# Editing a nanobody against a LysR family regulator

The target was a LysR family transcriptional regulator from Hyphomicrobiales.

Target sequence: MAALVQTLAVAEHLNFRHAANALGIAQSSVSARVKALEEDLGILLFERHARGVRLTEAGRHFIEQVATGIDQLDHAVRTAGMAGCASASMP

Starting nanobody, numbered sequentially along the chain: QVQLVESGGGLVQAGDSLRLSCAASGRTDSLSSAAWFRQAPGKEREFVAAIRLHAGSTYYADSVRGRFTISKDNAKNTVNLRMNSLKSEDTAIYYCAATEGVPLRGIDTADRYDYWGQGTQVTVSS

Co-folded model of the target and the binder:
Amino acid sequence: MAALVQTLAVAEHLNFRHAANALGIAQSSVSARVKALEEDLGILLFERHARGVRLTEAGRHFIEQVATGIDQLDHAVRTAGMAGCASASMP
Amino acid sequence: QVQLVESGGGLVQAGDSLRLSCAASGRTDSLSSAAWFRQAPGKEREFVAAIRLHAGSTYYADSVRGRFTISKDNAKNTVNLRMNSLKSEDTAIYYCAATEGVPLRGIDTADRYDYWGQGTQVTVSS
């Protein structure tokens, strides 16, 4: 899971250089982290072709599930803020 | 290339239901998300609903939550918007949109969508 940030950026931009620019890191670092995640999962998430990068079928299923989870976390945070959920655990 | 064509708009009365369809053609297997936006006269385009095409998760604007349902039909290559309990404020041109990248934030933001249909008019009379 360590390479997830870089992988999500590539999935959003469909371009390794644009993802690297958005993250402020070297493209080679993005490529290495994505490859490491693919090896850990045992599936290819991206494929290259003449016009750039696209997600594989397995990649779309995986990345969309991750994005859904992030959306749910974002919603939980926004809802807690809107509800004024200041817990009694504050020092 | 992906082309999107909306259908199903029309004139209905408040309280009625209507079903919009968005037919996709071309390289549709590369799409990751689809959405509906709407624009009323004199207003900015606003988000209505979105779906992640492979995860199946759905997203709604607060103004339509509980009344509208977005779904997909893989066999027909369509994304549908079922609109129940229509109100006069739902009157707008409805646009279908889609994208190949996976939006992490801003699935409700028009800038995230690469492909757009020409729109279909929905008019709700009181």
């Amino acid at each position: 899971m360590a390479a997830l940030v870089q992988t999500l950026a590539v999935a959003e931009h469909l371009n390794f250089r644009h993802a690297a620019n958005a993250l402020g890191i070297a493209q080679s670092s993005v490529s290495a982290r994505v490859k490491a995640l693919e090896e850990d999962l045992g599936i290819l998430l991206f494929e290259r072709h003449a016009r750039g990068v696209r997600l594989t079928e397995a990649g779309r299923h995986f990345i969309e599930q991750v994005a859904t989870g992030i959306d749910q976390l974002d919603h939980a945070v926004r809802t807690a803020g809107m509800a004024g959920c200041a817990s009694a655990s504050m020092p | 290339q992906v082309q999107l064509v909306e259908s199903g708009g029309g004139l209905v009365q408040a309280g009625d239901s209507l079903r919009l369809s968005c037919a996709a053609s071309g390289r549709t297997d590369s799409l990751s998300s689809a959405a509906w936006f709407r624009q009323a006269p004199g207003k900015e385009r606003e988000f209505v609903a979105a779906i992640r095409l492979h995860a199946g998760s759905t997203y709604y604007a607060d103004s339509v939550r509980g009344r509208f349902t977005i779904s997909k039909d893989n066999a027909k290559n369509t994304v549908n918007l079922r609109m129940n309990s229509l109100k006069s404020e739902d009157t707008a041109i409805y646009y279908c949109a889609a994208t190949e990248g996976v939006p992490l934030r801003g699935i409700d933001t028009a800038d995230r969508y690469d492909y757009w249909g020409q729109g279909t008019q929905v008019t709700v009379s009181s």

All structures and outcomes here are computational predictions, and none has been tested by experiment.

## Step 1: H54K, V102Y and R112Y

For H54K, V102Y and R112Y together, predicted binding worsened sharply, and the starting design remained the baseline.

In that design, the binder's H54 in CDR2 lay against target R60 and hydrogen-bonded to target E64. In CDR3, V102 nestled against target A11 and I63, bonding backbone to backbone with A11, while R112 formed a salt bridge with target E12. The variant could not be placed reliably on the target. Crowding at position 102 or the lost charge at 112 may have contributed, but the edits could not be separated.

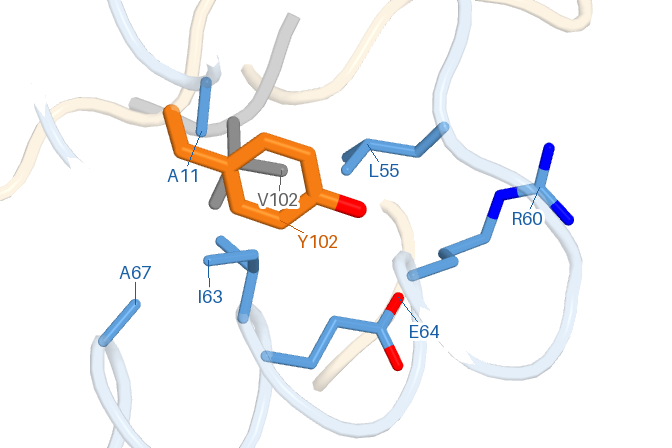
V102Y near target A11, I63 and E64, with the old side chain in gray, the new one in orange and target residues in blue. Throughout, dashed lines are the polar contacts of just the one model drawn; the discussion ignores those that don't recur across predictions.

## Step 2: D29P, R52K and E100K

With D29P, R52K and E100K, the binder's predicted hold on the target loosened greatly, and the edits were dropped.

Binder D29 in CDR1 had made a backbone hydrogen bond with target R60, and E100 in CDR3 had only grazed target L14. R52 in CDR2 had rested on target E64 and A67 and formed a salt bridge with D71. No dependable complex emerged afterward, leaving a stiffened backbone, a shortened side chain and a reversed charge all under suspicion.

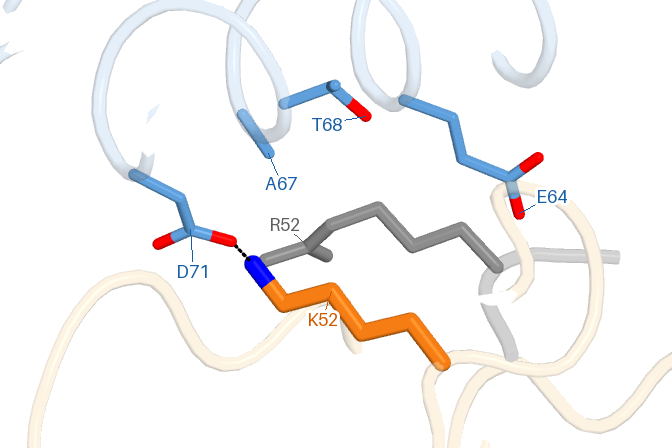
R52K beside target E64, A67, T68 and D71.

## Step 3: R52K

R52K alone was likely a large setback for predicted binding, and it was discarded.

This edit was enough to leave the binding arrangement uncertain. Lysine keeps the positive charge, but it lacks arginine's reach and its broad, flat guanidinium group. Those features probably let R52 lie along the target helix at E64 and A67 while also pairing with D71.

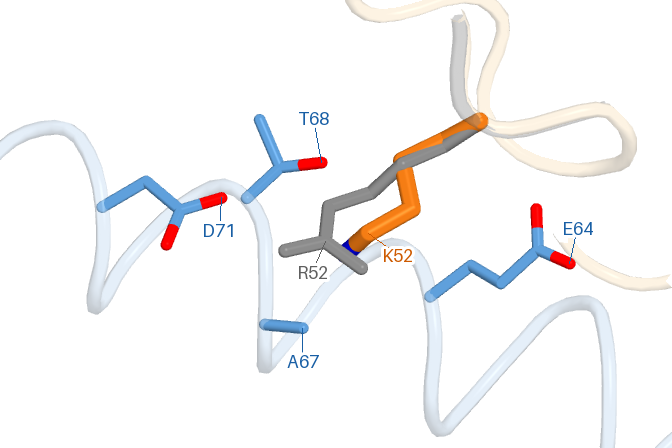
R52K overlaid on the baseline's pose, with target E64, A67, T68 and D71.

## Step 4: L31F and D114S

The consequence of L31F and D114S was better predicted binding, and both entered the baseline.

The contacts did not explain the gain. In CDR1, L31 had skimmed target R60, and F31 made only glancing contact with target R60 and E64. Position 114 in CDR3 had no lasting contact before or after. An indirect effect on loop shape or overall charge was possible.

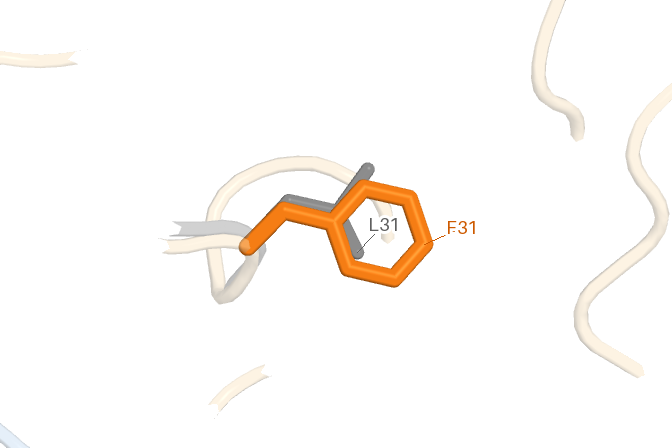
L31F, with no target residue near enough to be drawn.

## Step 5: L53Y and L104E

With L53Y and L104E, the modelled grip on the target became far weaker, so neither was kept.

Binder L53 in CDR2 had shared a backbone hydrogen bond with target E64, and L104 in CDR3 had leaned on target L8 and E12. The variant gave no trustworthy structure of the complex. Glutamate at 104 would put a negative charge beside both a greasy leucine and another glutamate, a plausible mismatch that this step did not isolate.

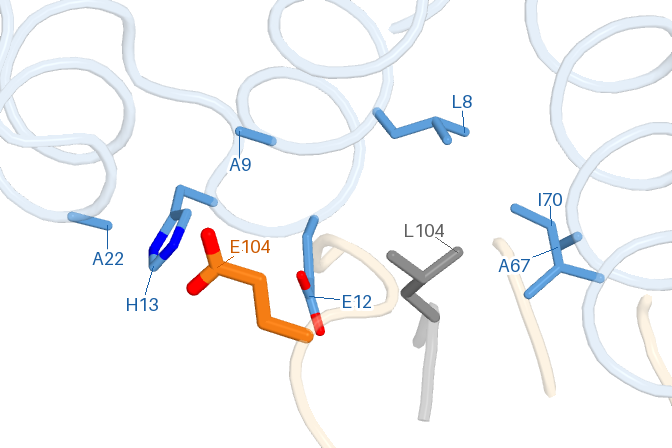
L104E overlaid on the baseline's pose, near target L8, E12, A67 and I70.

## Step 6: S32D and R105Y

S32D with R105Y was predicted to be a major setback, and the baseline stood.

S32 in CDR1 had sat at the fringe of target L55, R60 and E64, while R105 in CDR3 had formed a salt bridge with target D74. Where the variant would sit was unclear. Tyrosine cannot supply the charge for that bridge, and aspartate would bring an acid near target E64, so either edit could have hurt.

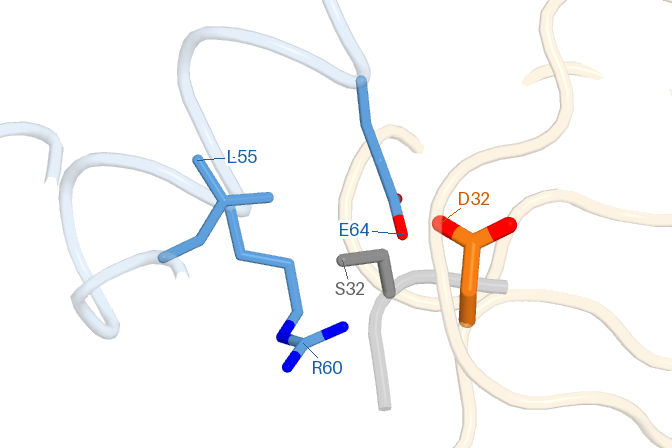
S32D beside target L55, R60 and E64.

## Step 7: G101A

For G101A, computed binding improved, and the edit was carried forward.

Glycine at this CDR3 position had only brushed target A11, E12 and L14. Alanine settled against E12 and L14. Its methyl group probably filled a small gap, and because alanine allows fewer backbone shapes than glycine, it may also have steadied the loop.

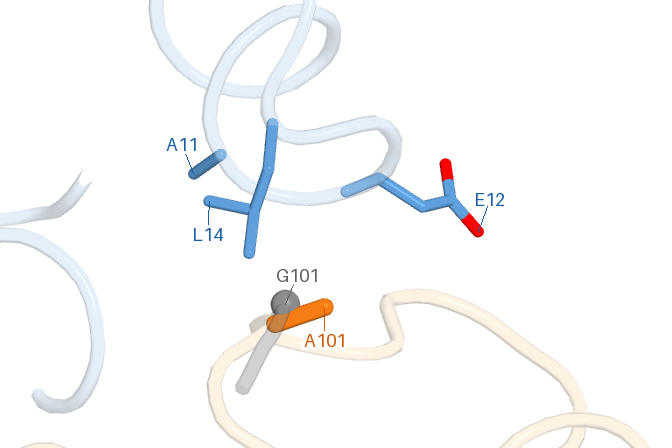
G101A beside target A11, E12 and L14.

## Step 8: P103L, L104S and D108S

With P103L, L104S and D108S, all in CDR3, the expected hold loosened drastically, and the set was rejected.

Binder L104 had been the most engaged, fitting against target L8, E12 and A67. P103 had scarcely reached target E12, and D108 had no stable contact. The variant had no convincing placement. A small, polar serine would plausibly give up leucine's packing, though removing the proline could also have changed the loop.

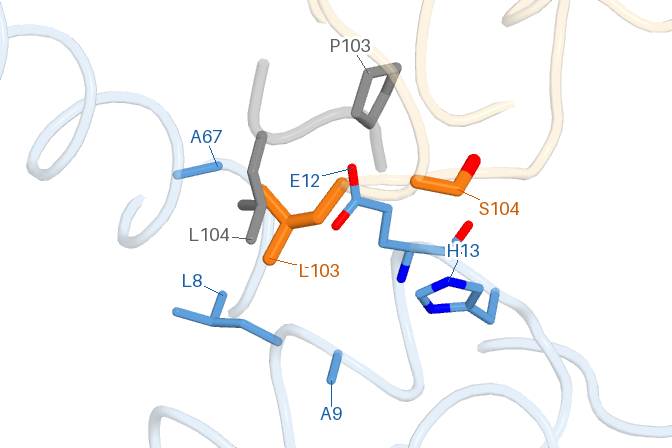
L104S and P103L overlaid on the baseline's pose, near target L8, E12 and A67.

## Step 9: P103G

P103G was likely a severe setback for modelled binding, and proline stayed.

Although P103 made only faint contact with target E12, swapping it for glycine left no well-defined complex. So slight a contact could hardly account for that. More probably, proline's rigid ring shaped CDR3 so that its neighbors, V102 and L104, met the target properly.

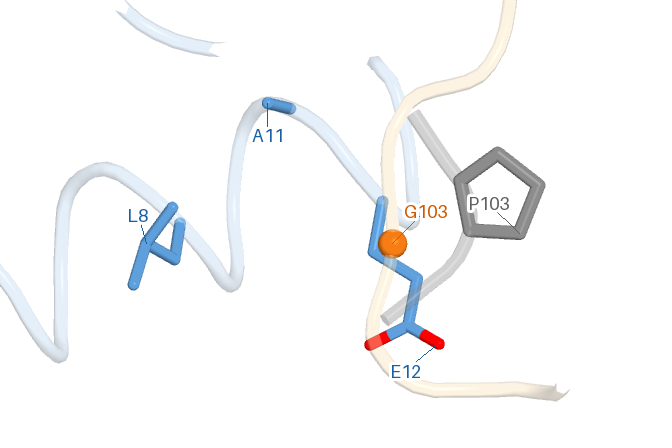
P103G overlaid on the baseline's pose, with target L8, A11 and E12.

## Step 10: S32Q and E100D

The result of S32Q and E100D was much poorer predicted binding, and both were set aside.

Binder S32 had by now been resting against target E64. The longer glutamine hydrogen-bonded to E64 and also reached target L55 and R60, while binder D100 stayed marginal near target L14. In CDR2, however, H54 lost a hydrogen bond to target E64, and A55 and S57 lost their packing against target Q65 and T68, respectively. Glutamine may have competed for E64 and displaced CDR2, although E100D could not be cleared.

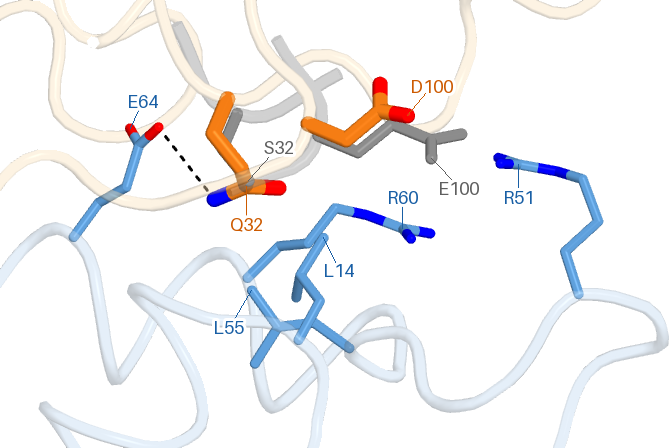
S32Q and E100D with target L14, L55, R60 and E64.

## Step 11: L104I, D108T and T109R

With L104I, D108T and T109R, the predicted hold tightened, and this variant became the baseline.

I104 kept leucine's contacts with target L8, E12 and A67 and added a backbone hydrogen bond to E12. Elsewhere, binder R52 and V102 gained packing against target E64, and binder R105 against target I70. Isoleucine, still hydrophobic but branched nearer the backbone, may have seated CDR3 more snugly. Positions 108 and 109 made no persistent contact, yet their shift toward positive charge could have suited this acidic site, so the credit belonged to the group.

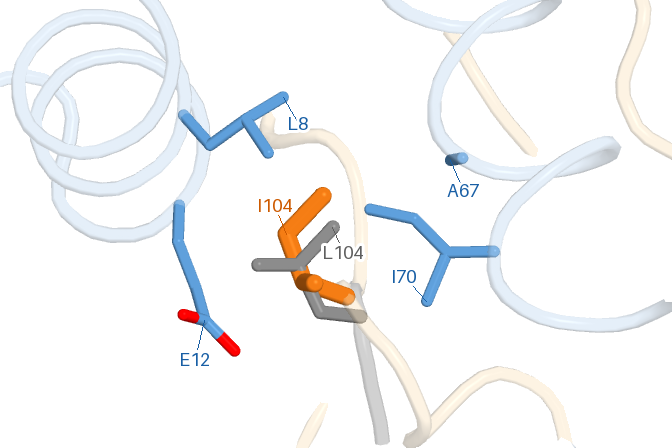
L104I among target L8, E12, A67 and I70.

## Step 12: L53Y

L53Y was likely a wash for predicted binding, and the baseline kept leucine.

Tyrosine preserved the backbone hydrogen bond with target E64, suggesting that the side chain mattered little. In CDR1, S32 traded packing against target E64 for a hydrogen bond, and D29 lost its backbone bond to target R60. This tolerance pointed to L104E as the likelier problem in step 5, though the baseline had since changed.

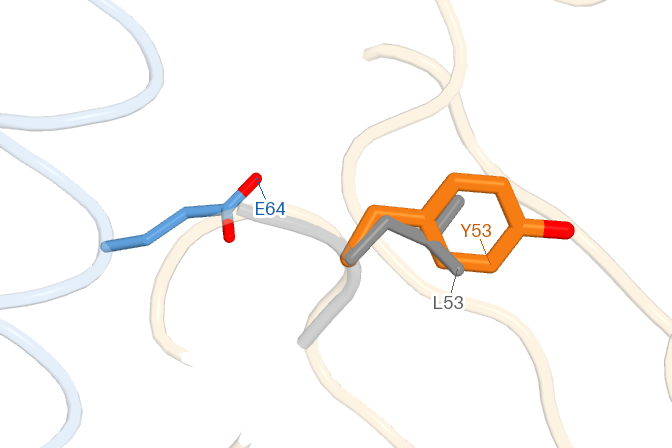
L53Y beside target E64.

## Step 13: S30T and P103L

For S30T and P103L, modelled binding worsened, and neither was adopted.

In CDR1, S30 had hardly met target R60, whereas T30 lay against target R54 and R60 and made a backbone hydrogen bond to R60. Binder L103 remained peripheral, near target E12 and A67. These contacts did not explain the decline. Losing proline's constraint on CDR3 would fit steps 8 and 9, but a cost from S30T remained possible.

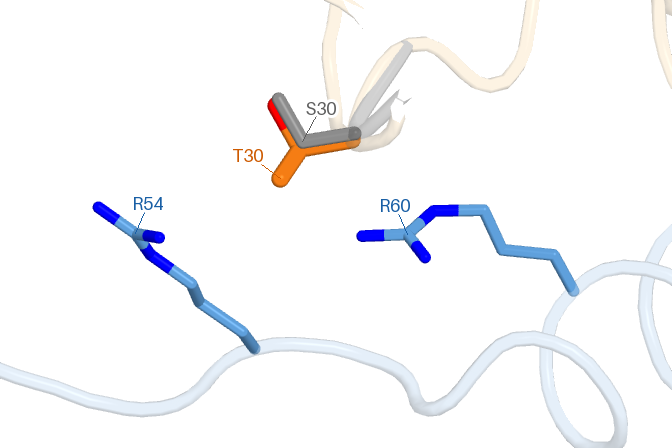
S30T beside target R54 and R60.

## Step 14: S32D, H54Y and V102P

With S32D, H54Y and V102P, the computed grip slackened greatly, leaving the baseline as it was.

Binder D32 gained a salt bridge with target R60 but sat close to the negative charge of target E64. Y54 kept a backbone bond to E64 while losing histidine's side-chain hydrogen bond and its contact with target H61. P102 still fitted against target A11 and I63, but the backbone pairing with A11 vanished, consistent with proline having no amide hydrogen to donate.

Nearby, binder S30 and E100 gained backbone bonds to target R60, while binder D29 and L53 lost theirs to target R60 and E64, respectively. The new contacts apparently did not repay the losses.

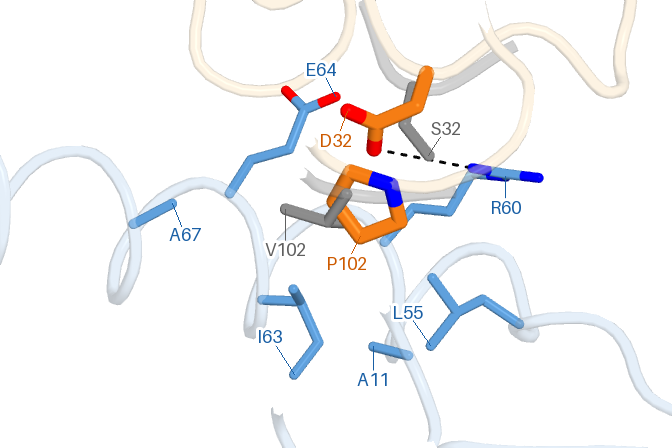
V102P and S32D with target A11, L55, R60, I63 and E64.

## Step 15: A55L

A55L was predicted to be a large setback and was not retained.

Like alanine, leucine at this CDR2 position lay against target E64 and Q65, but its backbone hydrogen bond to E64 was gone. Binder L53 also lost its backbone bond to that glutamate, and binder S32 and R52 lost their packing against it. The larger side chain probably propped the loop away from the helix.

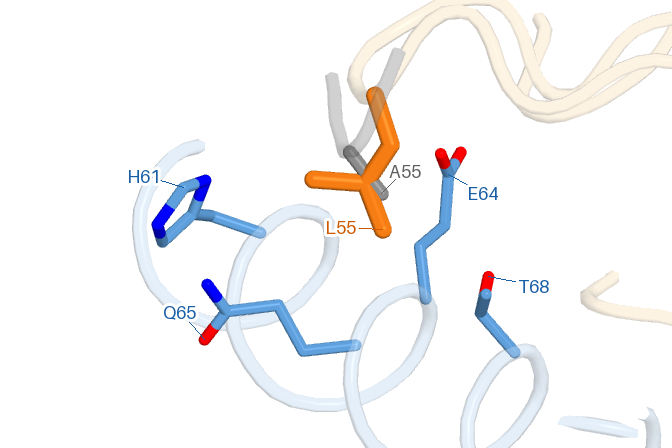
A55L beside target H61, E64, Q65 and T68.

## Step 16: Y59T

The effect of Y59T was weaker predicted binding, so tyrosine remained.

Y59 in CDR2 had both rested against target D71 and hydrogen-bonded to it. Threonine made no sustained contact, and binder R52 and V102 lost their packing against target E64. Threonine has a hydroxyl too, but it was presumably too short to bring it to D71.

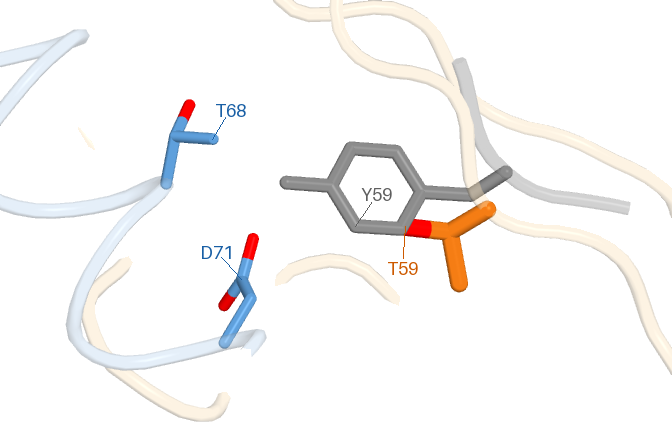
Y59T with target T68 and D71.

## Step 17: A101S

With A101S, the predicted hold was essentially unchanged, and alanine stayed in the baseline.

Serine sat against target E12 and L14 just as alanine had, and its hydroxyl found no new hydrogen bond. Together with step 7, this suggested that having a small side chain here mattered more than its polarity.

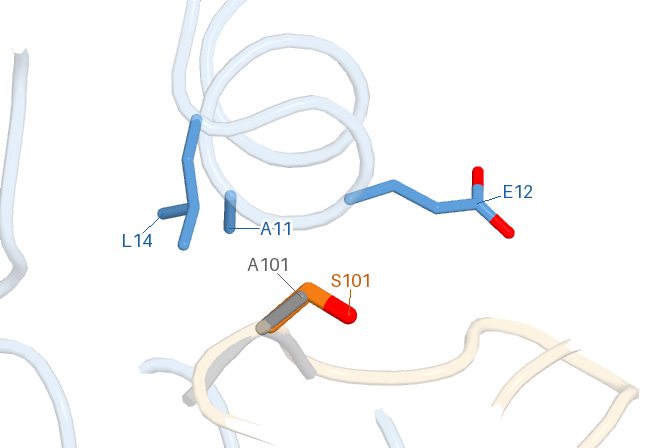
A101S beside target A11, E12 and L14.

## Step 18: Y59L

Y59L was likely a setback for computed binding, and it was dropped.

Leucine only grazed target D71 and could not replace tyrosine's hydrogen bond. Binder I104 picked up contact with target I70, but binder R52 and V102 again eased off target E64. Hydrophobic bulk seemed a poor substitute for a long side chain with a polar tip facing an aspartate.

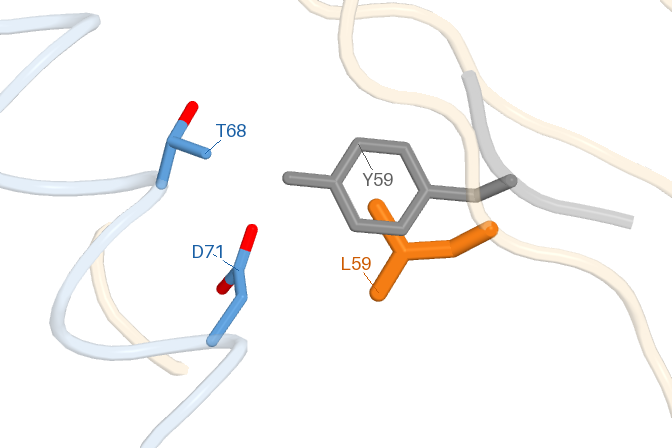
Y59L with target T68 and D71.

## Step 19: D29G, L53I and Y59F

For D29G, L53I and Y59F, predicted binding declined, and none was carried forward.

Binder F59 still lay against target D71 but lacked the hydroxyl to bond with it. G29 and I53 lost the backbone hydrogen bonds to target R60 and E64, respectively, and CDR2 gave up some packing along target E64, Q65 and T68. The missing bond to D71 echoed steps 16 and 18, although the other edits may have shared the blame.

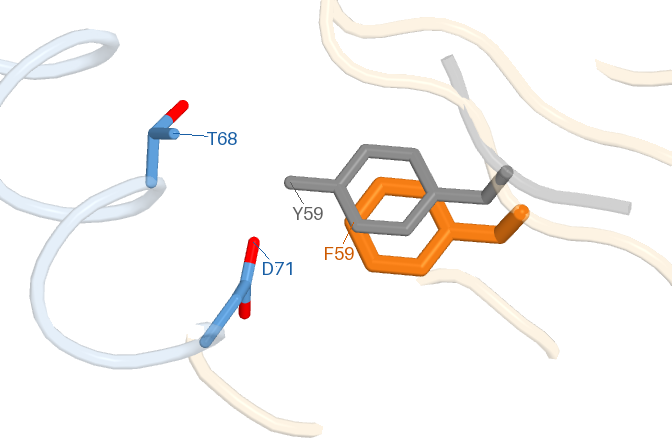
Y59F with target T68 and D71.

## The design with L31F, G101A, L104I, D108T, T109R and D114S

The best design was the baseline from step 11, which also carried the edits of steps 4 and 7. It was predicted to bind far better than the starting nanobody, and its interface was modelled with confidence.

Final sequence: QVQLVESGGGLVQAGDSLRLSCAASGRTDSFSSAAWFRQAPGKEREFVAAIRLHAGSTYYADSVRGRFTISKDNAKNTVNLRMNSLKSEDTAIYYCAATEAVPIRGITRADRYSYWGQGTQVTVSS

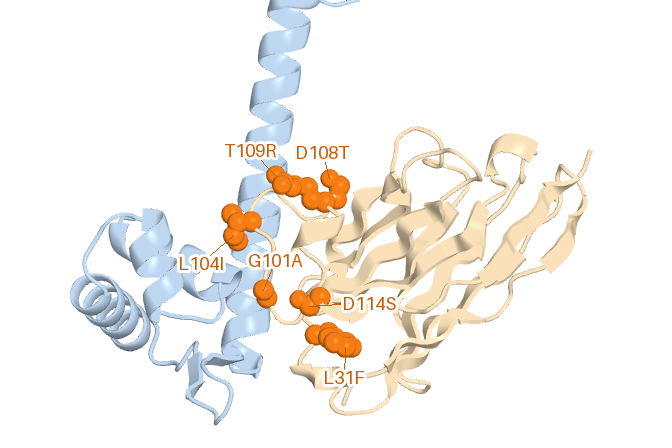
The whole final complex, with the target in pale blue, the binder in pale orange and side chains that differ from the start as orange spheres.

## What this target wants from a binder

The predictions favored a binder that met the target's acidic residues with positive charges and hydrogen bond donors. Binder R52, R105 and R112 formed salt bridges with target D71, D74 and E12, respectively. Only R52 was edited alone, and even lysine could not replace it.

CDR2 followed the target helix closely. H54 and the backbone bonds at positions 53 to 55 engaged target E64, S57 bonded to target T68, and Y59 reached target D71. The favored side chains were a small alanine at 55 and tyrosine, with its length and hydroxyl, at 59. Position 53 accepted leucine or tyrosine.

In CDR3, the predictions preferred alanine or serine at 101 against target E12 and L14, valine at 102 with its backbone paired to target A11, and proline at 103. Position 104 appeared to need a branched hydrophobic side chain against target L8 and A67, with isoleucine in the best design.

The clearest things to avoid were bulk at binder position 55, glycine at 103, and shorter replacements for R52 or Y59. Evidence from combined edits also argued against polar residues at 104, aspartate or glutamine at 32, and replacing H54 or V102. Overall, the predictions favored modest additions that preserved the existing hydrogen bonds around target E64 and D71.